Interviewer: What is the target, and where does the binder sit?

Designer: It is a CHRD domain-containing protein from Actinomycetota, possibly just one domain of it. A helical minibinder lies across several strands and their adjoining loops. Every structure and change in binding here is predicted, not measured.

Interviewer: The target sequence is MNTRRLVVASLVSGSLALAACGADQDPALEVPDDGASTTTAAGGAAGGPTSAEATFGPIELTGANEIPGPGAEEGIGQAHVYLDTDGSICYDFIGIDGLDVPASAAHIHEGGESEAGPVVLPLETPTEGSLDACVADQAELSARIAENPGGFYVNVHNADFPDGAIRGQLES

The starting binder is QRVDEALIRRVRARAERELAASTDARFRAAAYRVLHRIDLGERNVRALVEFNAQTPSGQRLYARLREVLDQ

A model of the two together, with the target as the first chain:
Amino acid sequence: MNTRRLVVASLVSGSLALAACGADQDPALEVPDDGASTTTAAGGAAGGPTSAEATFGPIELTGANEIPGPGAEEGIGQAHVYLDTDGSICYDFIGIDGLDVPASAAHIHEGGESEAGPVVLPLETPTEGSLDACVADQAELSARIAENPGGFYVNVHNADFPDGAIRGQLES
Amino acid sequence: QRVDEALIRRVRARAERELAASTDARFRAAAYRVLHRIDLGERNVRALVEFNAQTPSGQRLYARLREVLDQ
């Protein structure tokens, strides 16, 4: 699991020498990261990162992660959370499904893996299963998340699970 | 399944250019997502970009990455 660094692009190297080879021929990739969350201020290359810039995800959202729980037994989905240098917190939900009734709210909460804690950021509700959005002017919360991402989680609520249907920590 | 390392590098380079050129936070976030997943070791970048195109900003980034996906 890599803590730190976010995320960036392909360069064609060596392809000049191999143009005679025909199809796409690659040298070895740069060192890949694990499939776990978290990024770093230095990994992104040209993005101009700060100590607050980071990317978390994929965040696996499940009902088993809810506390008190369980939430929705068949509930699934993914999220990512992005701390941009302009003080925005941006996010997406992808593939929210398995909720018997539509999502009614979504949040970032403060709370560790075994805790339920307060809402710290209301999010747009993923009633259609996928969305993206940003919340401006979040520099203070962004700094708190960057310092301790495992102390925050994303969840989605619905009418059957008003305390939360599916949940995942920003960093596990 | 065969890994296409040149495609990965081209997608990475284009996403970096799009990230550097944009001041739109949602679009920048979509670029960060692609780059982050590649850094975590995603090797099927076509599937990655298609997965991320499920959101409006991911679709806008996909429109820019198509140029290198089809090579």
């Amino acid at each position: 699991m890599n803590t730190r660094r976010l995320v960036v692009a392909s360069l064609v190297s060596g392809s000049l020498a191999l143009a005679a080879c025909g199809a796409d021929q690659d040298p070895a990739l740069e060192v890949p990261d694990d499939g776990a969350s978290t990024t770093t201020a230095a990994g992104g290359a040209a993005g101009g990162p700060t100590s607050a810039e980071a990317t978390f995800g994929p965040i696996e959202l499940t009902g088993a992660n809810e506390i008190p729980g369980p939430g929705a037994e068949e509930g699934i989905g993914q999220a990512h959370v992005y701390l941009d240098t302009d003080g925005s917190i941006c996010y997406d939900f992808i593939g929210i499904d398995g909720l018997d009734v539509p999502a009614s709210a979504a949040h970032i909460h403060e709370g560790g893996e075994s805790e339920a804690g307060p809402v710290v950021l209301p999010l747009e509700t993923p009633t259609e299963g996928s969305l993206d959005a940003c919340v401006a002017d979040q520099a203070e919360l962004s700094a708190r998340i960057a310092e301790n991402p495992g102390g925050f989680y994303v969840n989605v609520h619905n009418a059957d699970f008003p305390d939360g249907a599916i949940r995942g920590q920003l960093e596990s | 399944q065969r890994v296409d390392e040149a495609l990965i590098r081209r997608v990475r380079a284009r996403a970096e250019r799009e990230l550097a050129a944009s001041t739109d936070a949602r679009f920048r976030a979509a670029a960060y997502r692609v780059l982050h997943r590649i850094d975590l070791g995603e090797r099927n970048v076509r599937a990655l970009v298609e997965f991320n195109a499920q959101t409006p900003s991911g679709q806008r980034l996909y429109a820019r990455l198509r140029e290198v996906l089809d090579q």

Each mutant changes the incumbent, the best binder so far. Is binding lost with S57E?

Designer: Yes, predicted binding declines sharply. Binder Ser57, in helix 4, makes two hydrogen bonds to target Asp132, one through its backbone. Glutamate would confront that carboxylate with another, which may be why the mutant has no reliable placement.

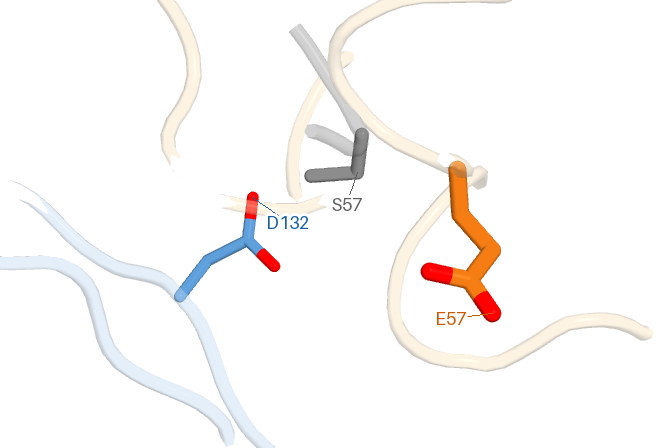
S57E laid onto the earlier pose beside target Asp132, with the old side chain gray, the new one orange and target residues blue. Each close-up shows one of several predicted models, with close polar atoms joined by dashes; a bond that most other predictions lack is treated as absent in the text.

Interviewer: What is the expected binding outcome of R9E/R33K/H36Q?

Designer: Probably diminished binding, with an uncertain pose. Binder Arg9, in helix 1, has no steady contact. In helix 2, Arg33 lies against target His80 and salt-bridges Asp92, while His36 meets target Thr55 and hydrogen-bonds to the Gly57 backbone. The replacements may miss these partners, but no single mutation can be blamed.

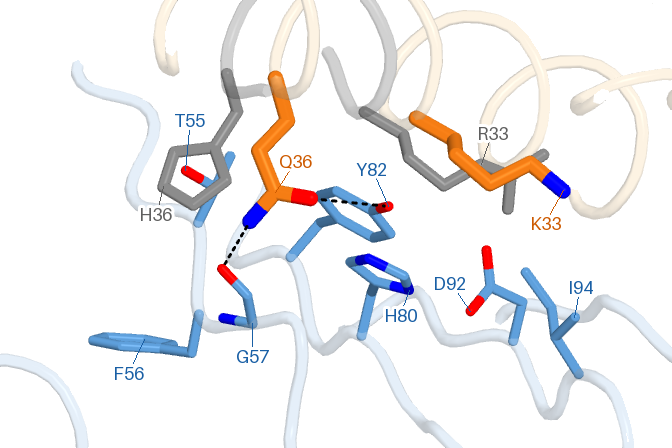
R33K and H36Q near target Thr55, Gly57, His80 and Asp92.

Interviewer: If F51Y went into the binder, would the complex be more or less stable?

Designer: Much more stable, by prediction. Phe51, in helix 3, rests against target Gln78 and Ile94. Tyrosine keeps both, adds His80 and hydrogen-bonds to Gln78 as the pose shifts. A ring with a hydroxyl seems to suit this partly polar patch. This becomes the incumbent.

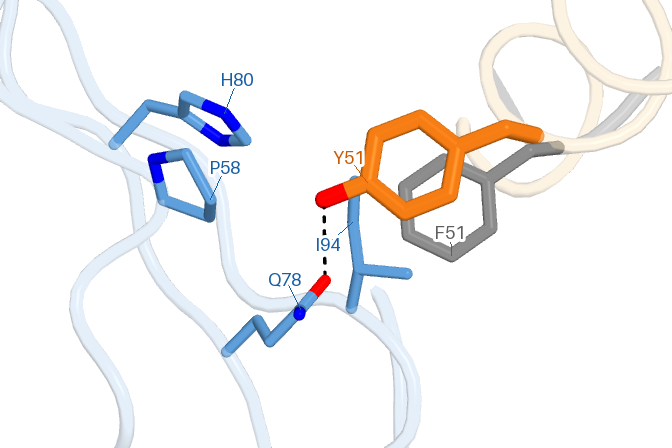
F51Y with target Gln78, His80 and Ile94.

Interviewer: Is the T55P mutant worse at binding than the incumbent?

Designer: Yes, it is predicted to be far worse, with no dependable pose. Binder Thr55, in the loop before helix 4, contacts target Leu131 and hydrogen-bonds to Asp132. Proline removes the hydroxyl and constrains the backbone, and either could matter.

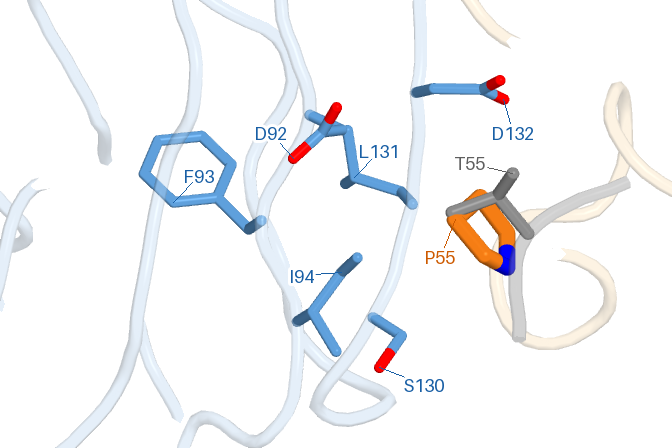
T55P beside target Leu131 and Asp132.

Interviewer: Is binding lost with L40T/S57R/G58D?

Designer: Yes, modelled binding falls steeply and the placement is uncertain. Binder Leu40, in helix 2, grazes target Gly57 and Pro58, and binder Gly58 grazes target Asp132. Losing Ser57's hydrogen bonding or adding an acid near Asp132 could hurt, but the effects cannot be separated.

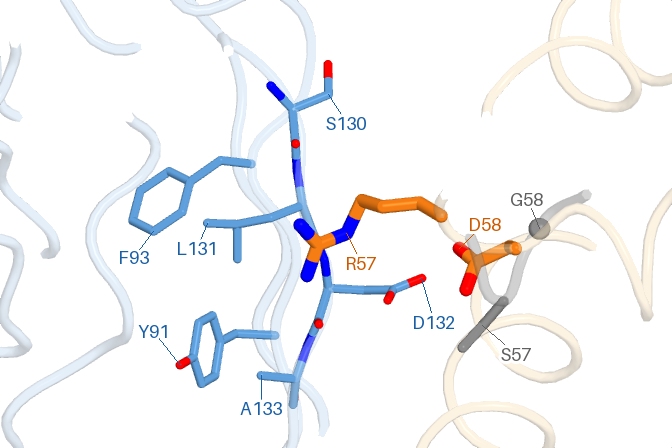
S57R and G58D laid onto the earlier pose near target Asp132.

Interviewer: What is the expected binding outcome of Y51I?

Designer: Probably much weaker binding, without a trustworthy pose. Isoleucine cannot make tyrosine's hydrogen bond to target Gln78. Phenylalanine does without it too, so the flat ring's reach presumably matters as well.

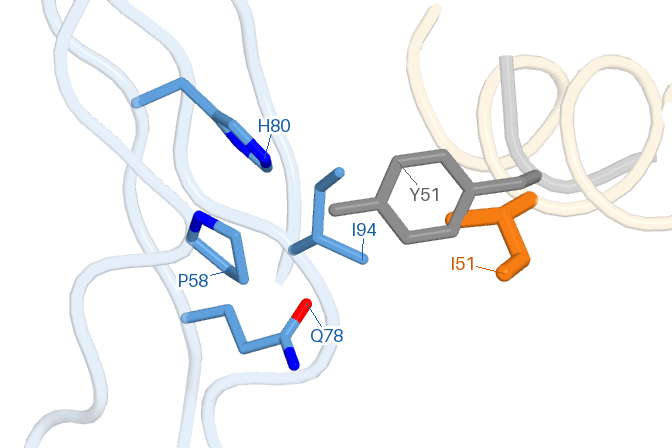
Y51I with target Gln78, His80 and Ile94.

Interviewer: With Y32E in the binder, would the complex be more or less stable?

Designer: Far less stable in the prediction, and its arrangement is unresolved. Binder Tyr32, in helix 2, lies against target Ser51, Ala52 and Tyr82 and hydrogen-bonds to Asp84. Glutamate gives up the ring and would probably repel Asp84.

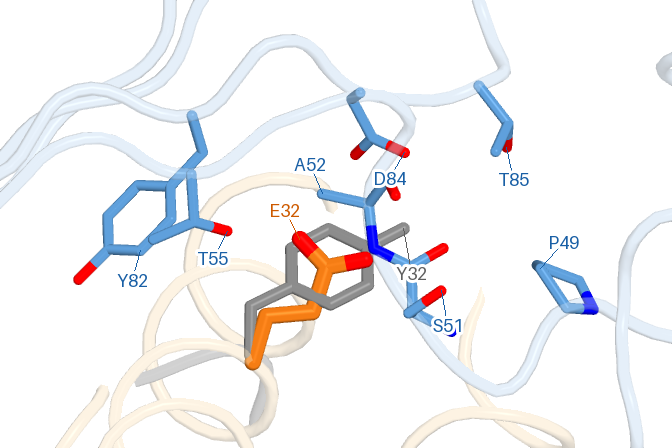
Y32E laid onto the earlier pose near target Ala52, Tyr82 and Asp84.

Interviewer: Is the L35Y mutant worse at binding than the incumbent?

Designer: Yes, far worse as computed, with no convincing pose. Leu35, also in helix 2, rests on target Thr50. The larger tyrosine may crowd that spot or disturb the binder's own packing.

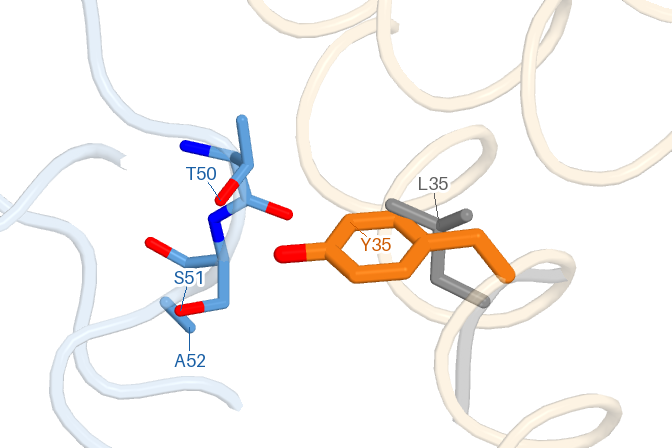
L35Y laid onto the earlier pose near target Thr50, Ser51 and Ala52.

Interviewer: Is binding lost with P56R?

Designer: Yes, predicted binding declines. Pro56, at the start of helix 4, only brushes target Asp132. Arginine hydrogen-bonds to that residue through its backbone, and binder Arg26 gains contact with it, but binder Thr55 loses its hydrogen bond there. The opposite charges form no salt bridge at position 56, and the exchange doesn't clearly explain the decline.

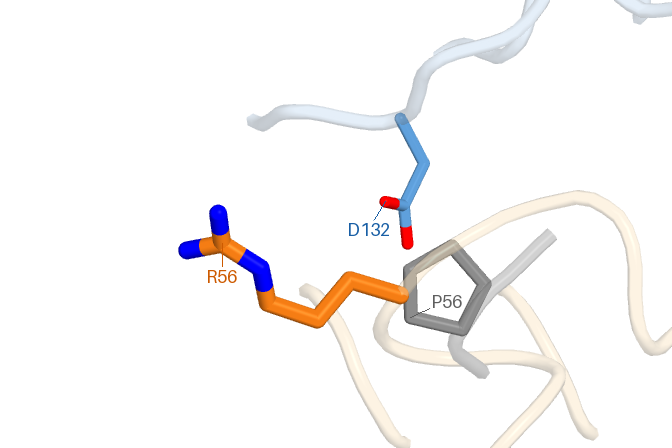
P56R beside target Asp132.

Interviewer: What is the expected binding outcome of L40N?

Designer: Probably diminished binding. Leucine's light touch on target Gly57 and Pro58 disappears, and binder Tyr32 loses contact with target Ser51. Asparagine is more polar and less favorable in a helix, so it may unsettle helix 2.

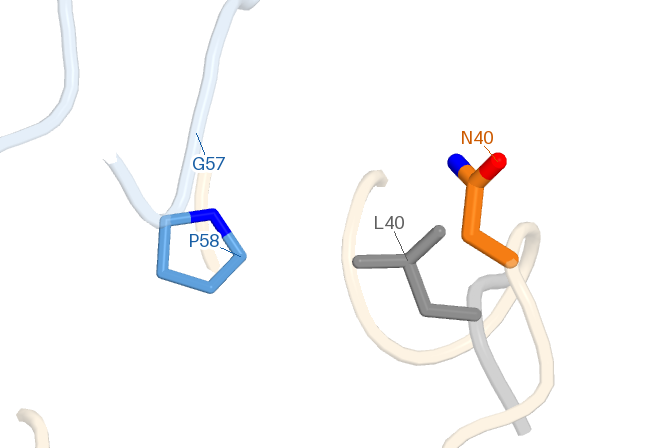
L40N near target Gly57 and Pro58.

Interviewer: If L40F went in, would the complex be more or less stable?

Designer: Much less stable, the prediction says, with no settled pose. Phenylalanine offers more nonpolar surface than leucine near target Pro58, but may not fit. Taken with asparagine, it suggests that size and shape matter here, though leucine's faint contacts explain little.

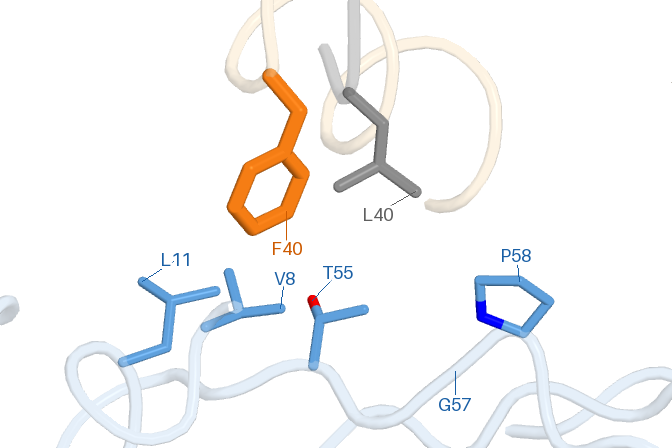
L40F near target Thr55, Gly57 and Pro58.

Interviewer: Is the A25F mutant worse at binding than the incumbent?

Designer: Yes, it is predicted to be far worse. Ala25, in helix 2, sits against target Cys134. Phenylalanine instead meets target Ala52, Tyr82, Asp84 and Cys90 in a shifted pose. Binder Arg33 and Gln54 gain hydrogen bonds to target Tyr82 and Ser130. However, binder Arg28 loses its salt bridge to target Asp84, and binder Leu19 and Ala29 leave target Thr50 and Cys90. The bulk apparently displaces a better arrangement.

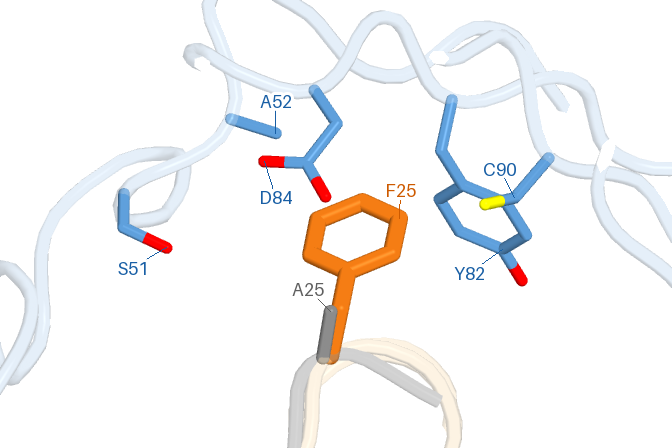
A25F near target Ala52, Tyr82, Asp84 and Cys90, with the old binder laid onto the new pose.

Interviewer: Is binding lost with T55I?

Designer: Yes, predicted binding drops heavily, and the pose is doubtful. Isoleucine keeps threonine's branching but has no hydroxyl for target Asp132. Since proline also fares badly, this loop position seems to prefer a small polar side chain.

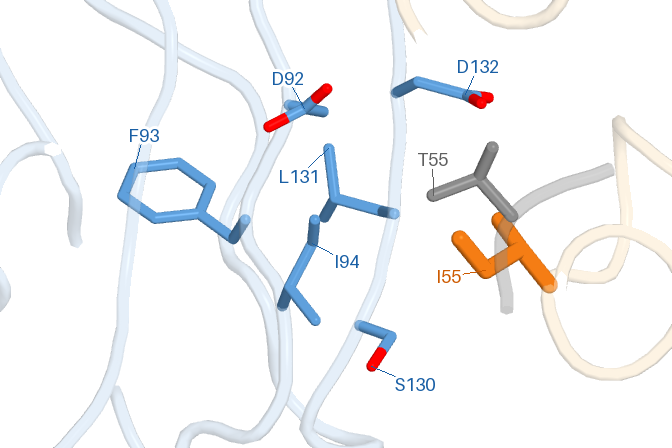
T55I beside target Leu131 and Asp132.

Interviewer: What is the expected binding outcome of H36D?

Designer: Probably greatly diminished binding, with no reliable pose. Aspartate lacks histidine's ring for contact with target Thr55, and its side chain cannot normally donate a hydrogen bond to the target's Gly57 backbone. Either loss could contribute.

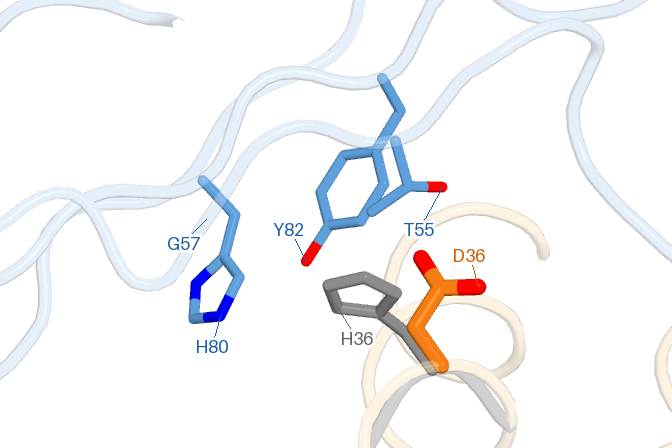
H36D laid onto the earlier pose near target Thr55 and Gly57.

Interviewer: With I8V/N52S/P56E, would the complex be more or less stable?

Designer: More stable, as modelled, so all three carry forward. Binder positions 8, in helix 1, and 52, in helix 3, have no steady target contact before or after. Glu56 replaces proline's slight contact with a like charge near target Asp132. Binder Arg26 gains contact with Asp132, while binder Leu19 leaves target Thr50. These contacts don't explain the gain, and no one mutation earns the credit.

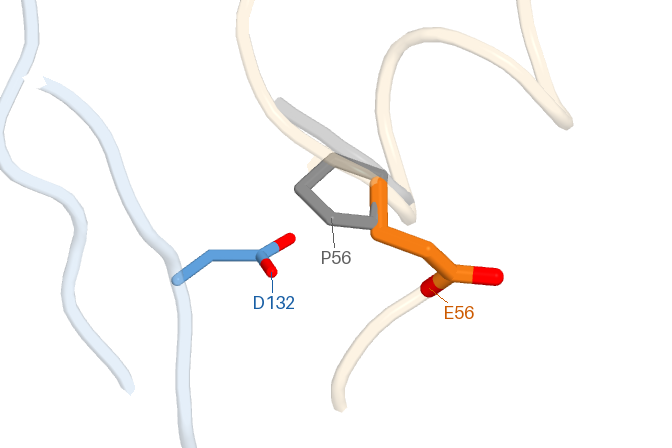
P56E beside target Asp132.

Interviewer: Is the Y51A mutant worse at binding than the incumbent?

Designer: Yes, far worse by prediction, with an uncertain placement. Alanine removes both the ring against target His80 and Ile94 and the hydrogen bond to Gln78. As with isoleucine, this points to a need for an aromatic side chain.

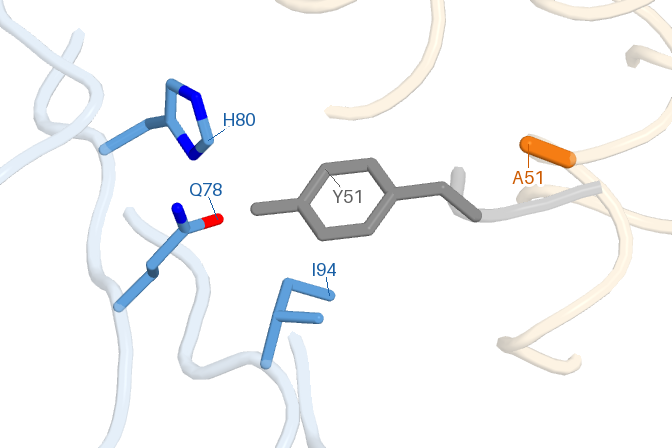
Y51A with target Gln78, His80 and Ile94.

Interviewer: Is binding lost with Y32R?

Designer: No, predicted binding is gained. In the incumbent, Tyr32 contacts target Ser51, Ala52 and Tyr82 and hydrogen-bonds to the Ala52 backbone. Arginine keeps Tyr82, meets Glu53, hydrogen-bonds to the backbones of Ala54 and Leu83, and salt-bridges Asp84. A long, positive hydrogen-bond donor seems to suit this acidic patch, consistent with glutamate's poor showing. This is the new incumbent.

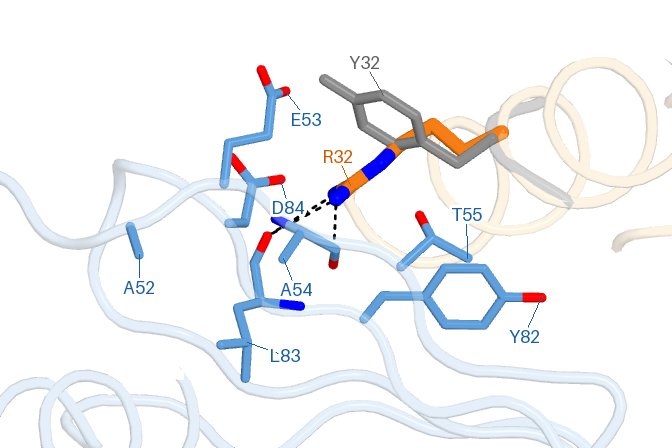
Y32R with target Glu53, Ala54, Tyr82, Leu83 and Asp84.

Interviewer: What is the expected binding outcome of Q54E?

Designer: Probably diminished binding. Both glutamine and glutamate at this helix 3 position rest against target Ile94, but binder Arg33 loses its hydrogen bond to target Tyr82. A charge beside nonpolar Ile94 may be costly, though the link to Arg33 is unclear.

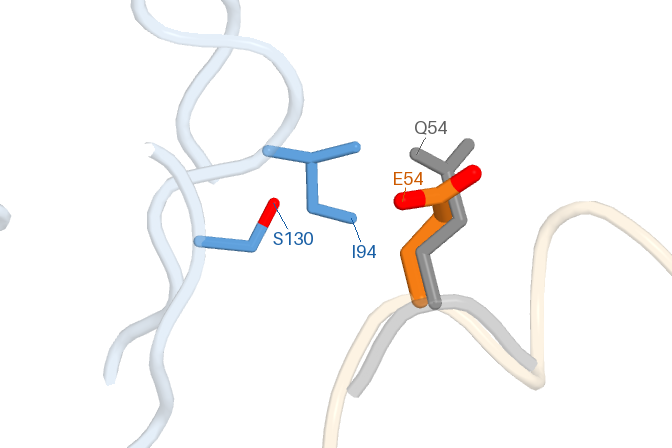
Q54E near target Ile94 and Ser130, with the old binder laid onto the new pose.

Interviewer: Which design comes out best overall?

Designer: The one carrying I8V/Y32R/F51Y/N52S/P56E, which has a confidently modelled interface and is predicted to bind far better than the start. Its sequence is QRVDEALVRRVRARAERELAASTDARFRAAARRVLHRIDLGERNVRALVEYSAQTESGQRLYARLREVLDQ

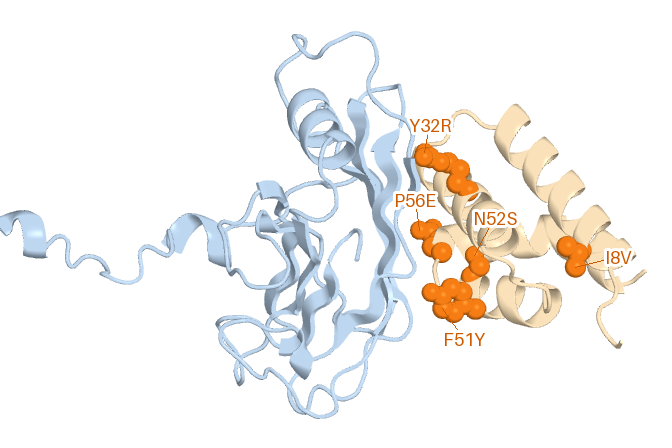
The final complex, with the target pale blue, the binder pale orange and side chains that differ from the start as orange spheres.

Interviewer: What does this target want from a binder?

Designer: The predictions favor arginines facing its aspartates: binder Arg28 and Arg32 pair with target Asp84, Arg33 with Asp92, and Arg26 with Asp132, although only Arg32 is tested alone. They favor an aromatic at binder position 51, preferably tyrosine, against target Gln78, His80 and Ile94. Binder His36 suits the target's Thr55 and Gly57 backbone, and small polar binder residues, Thr55 and Ser57, suit the area around target Asp132.

They disfavor acids at binder positions 32, 36, 54 and 57, though one is tolerated at 56, where arginine fares poorly. They also disfavor aromatic bulk at 25, 35 and 40, where the original alanine and two leucines do better.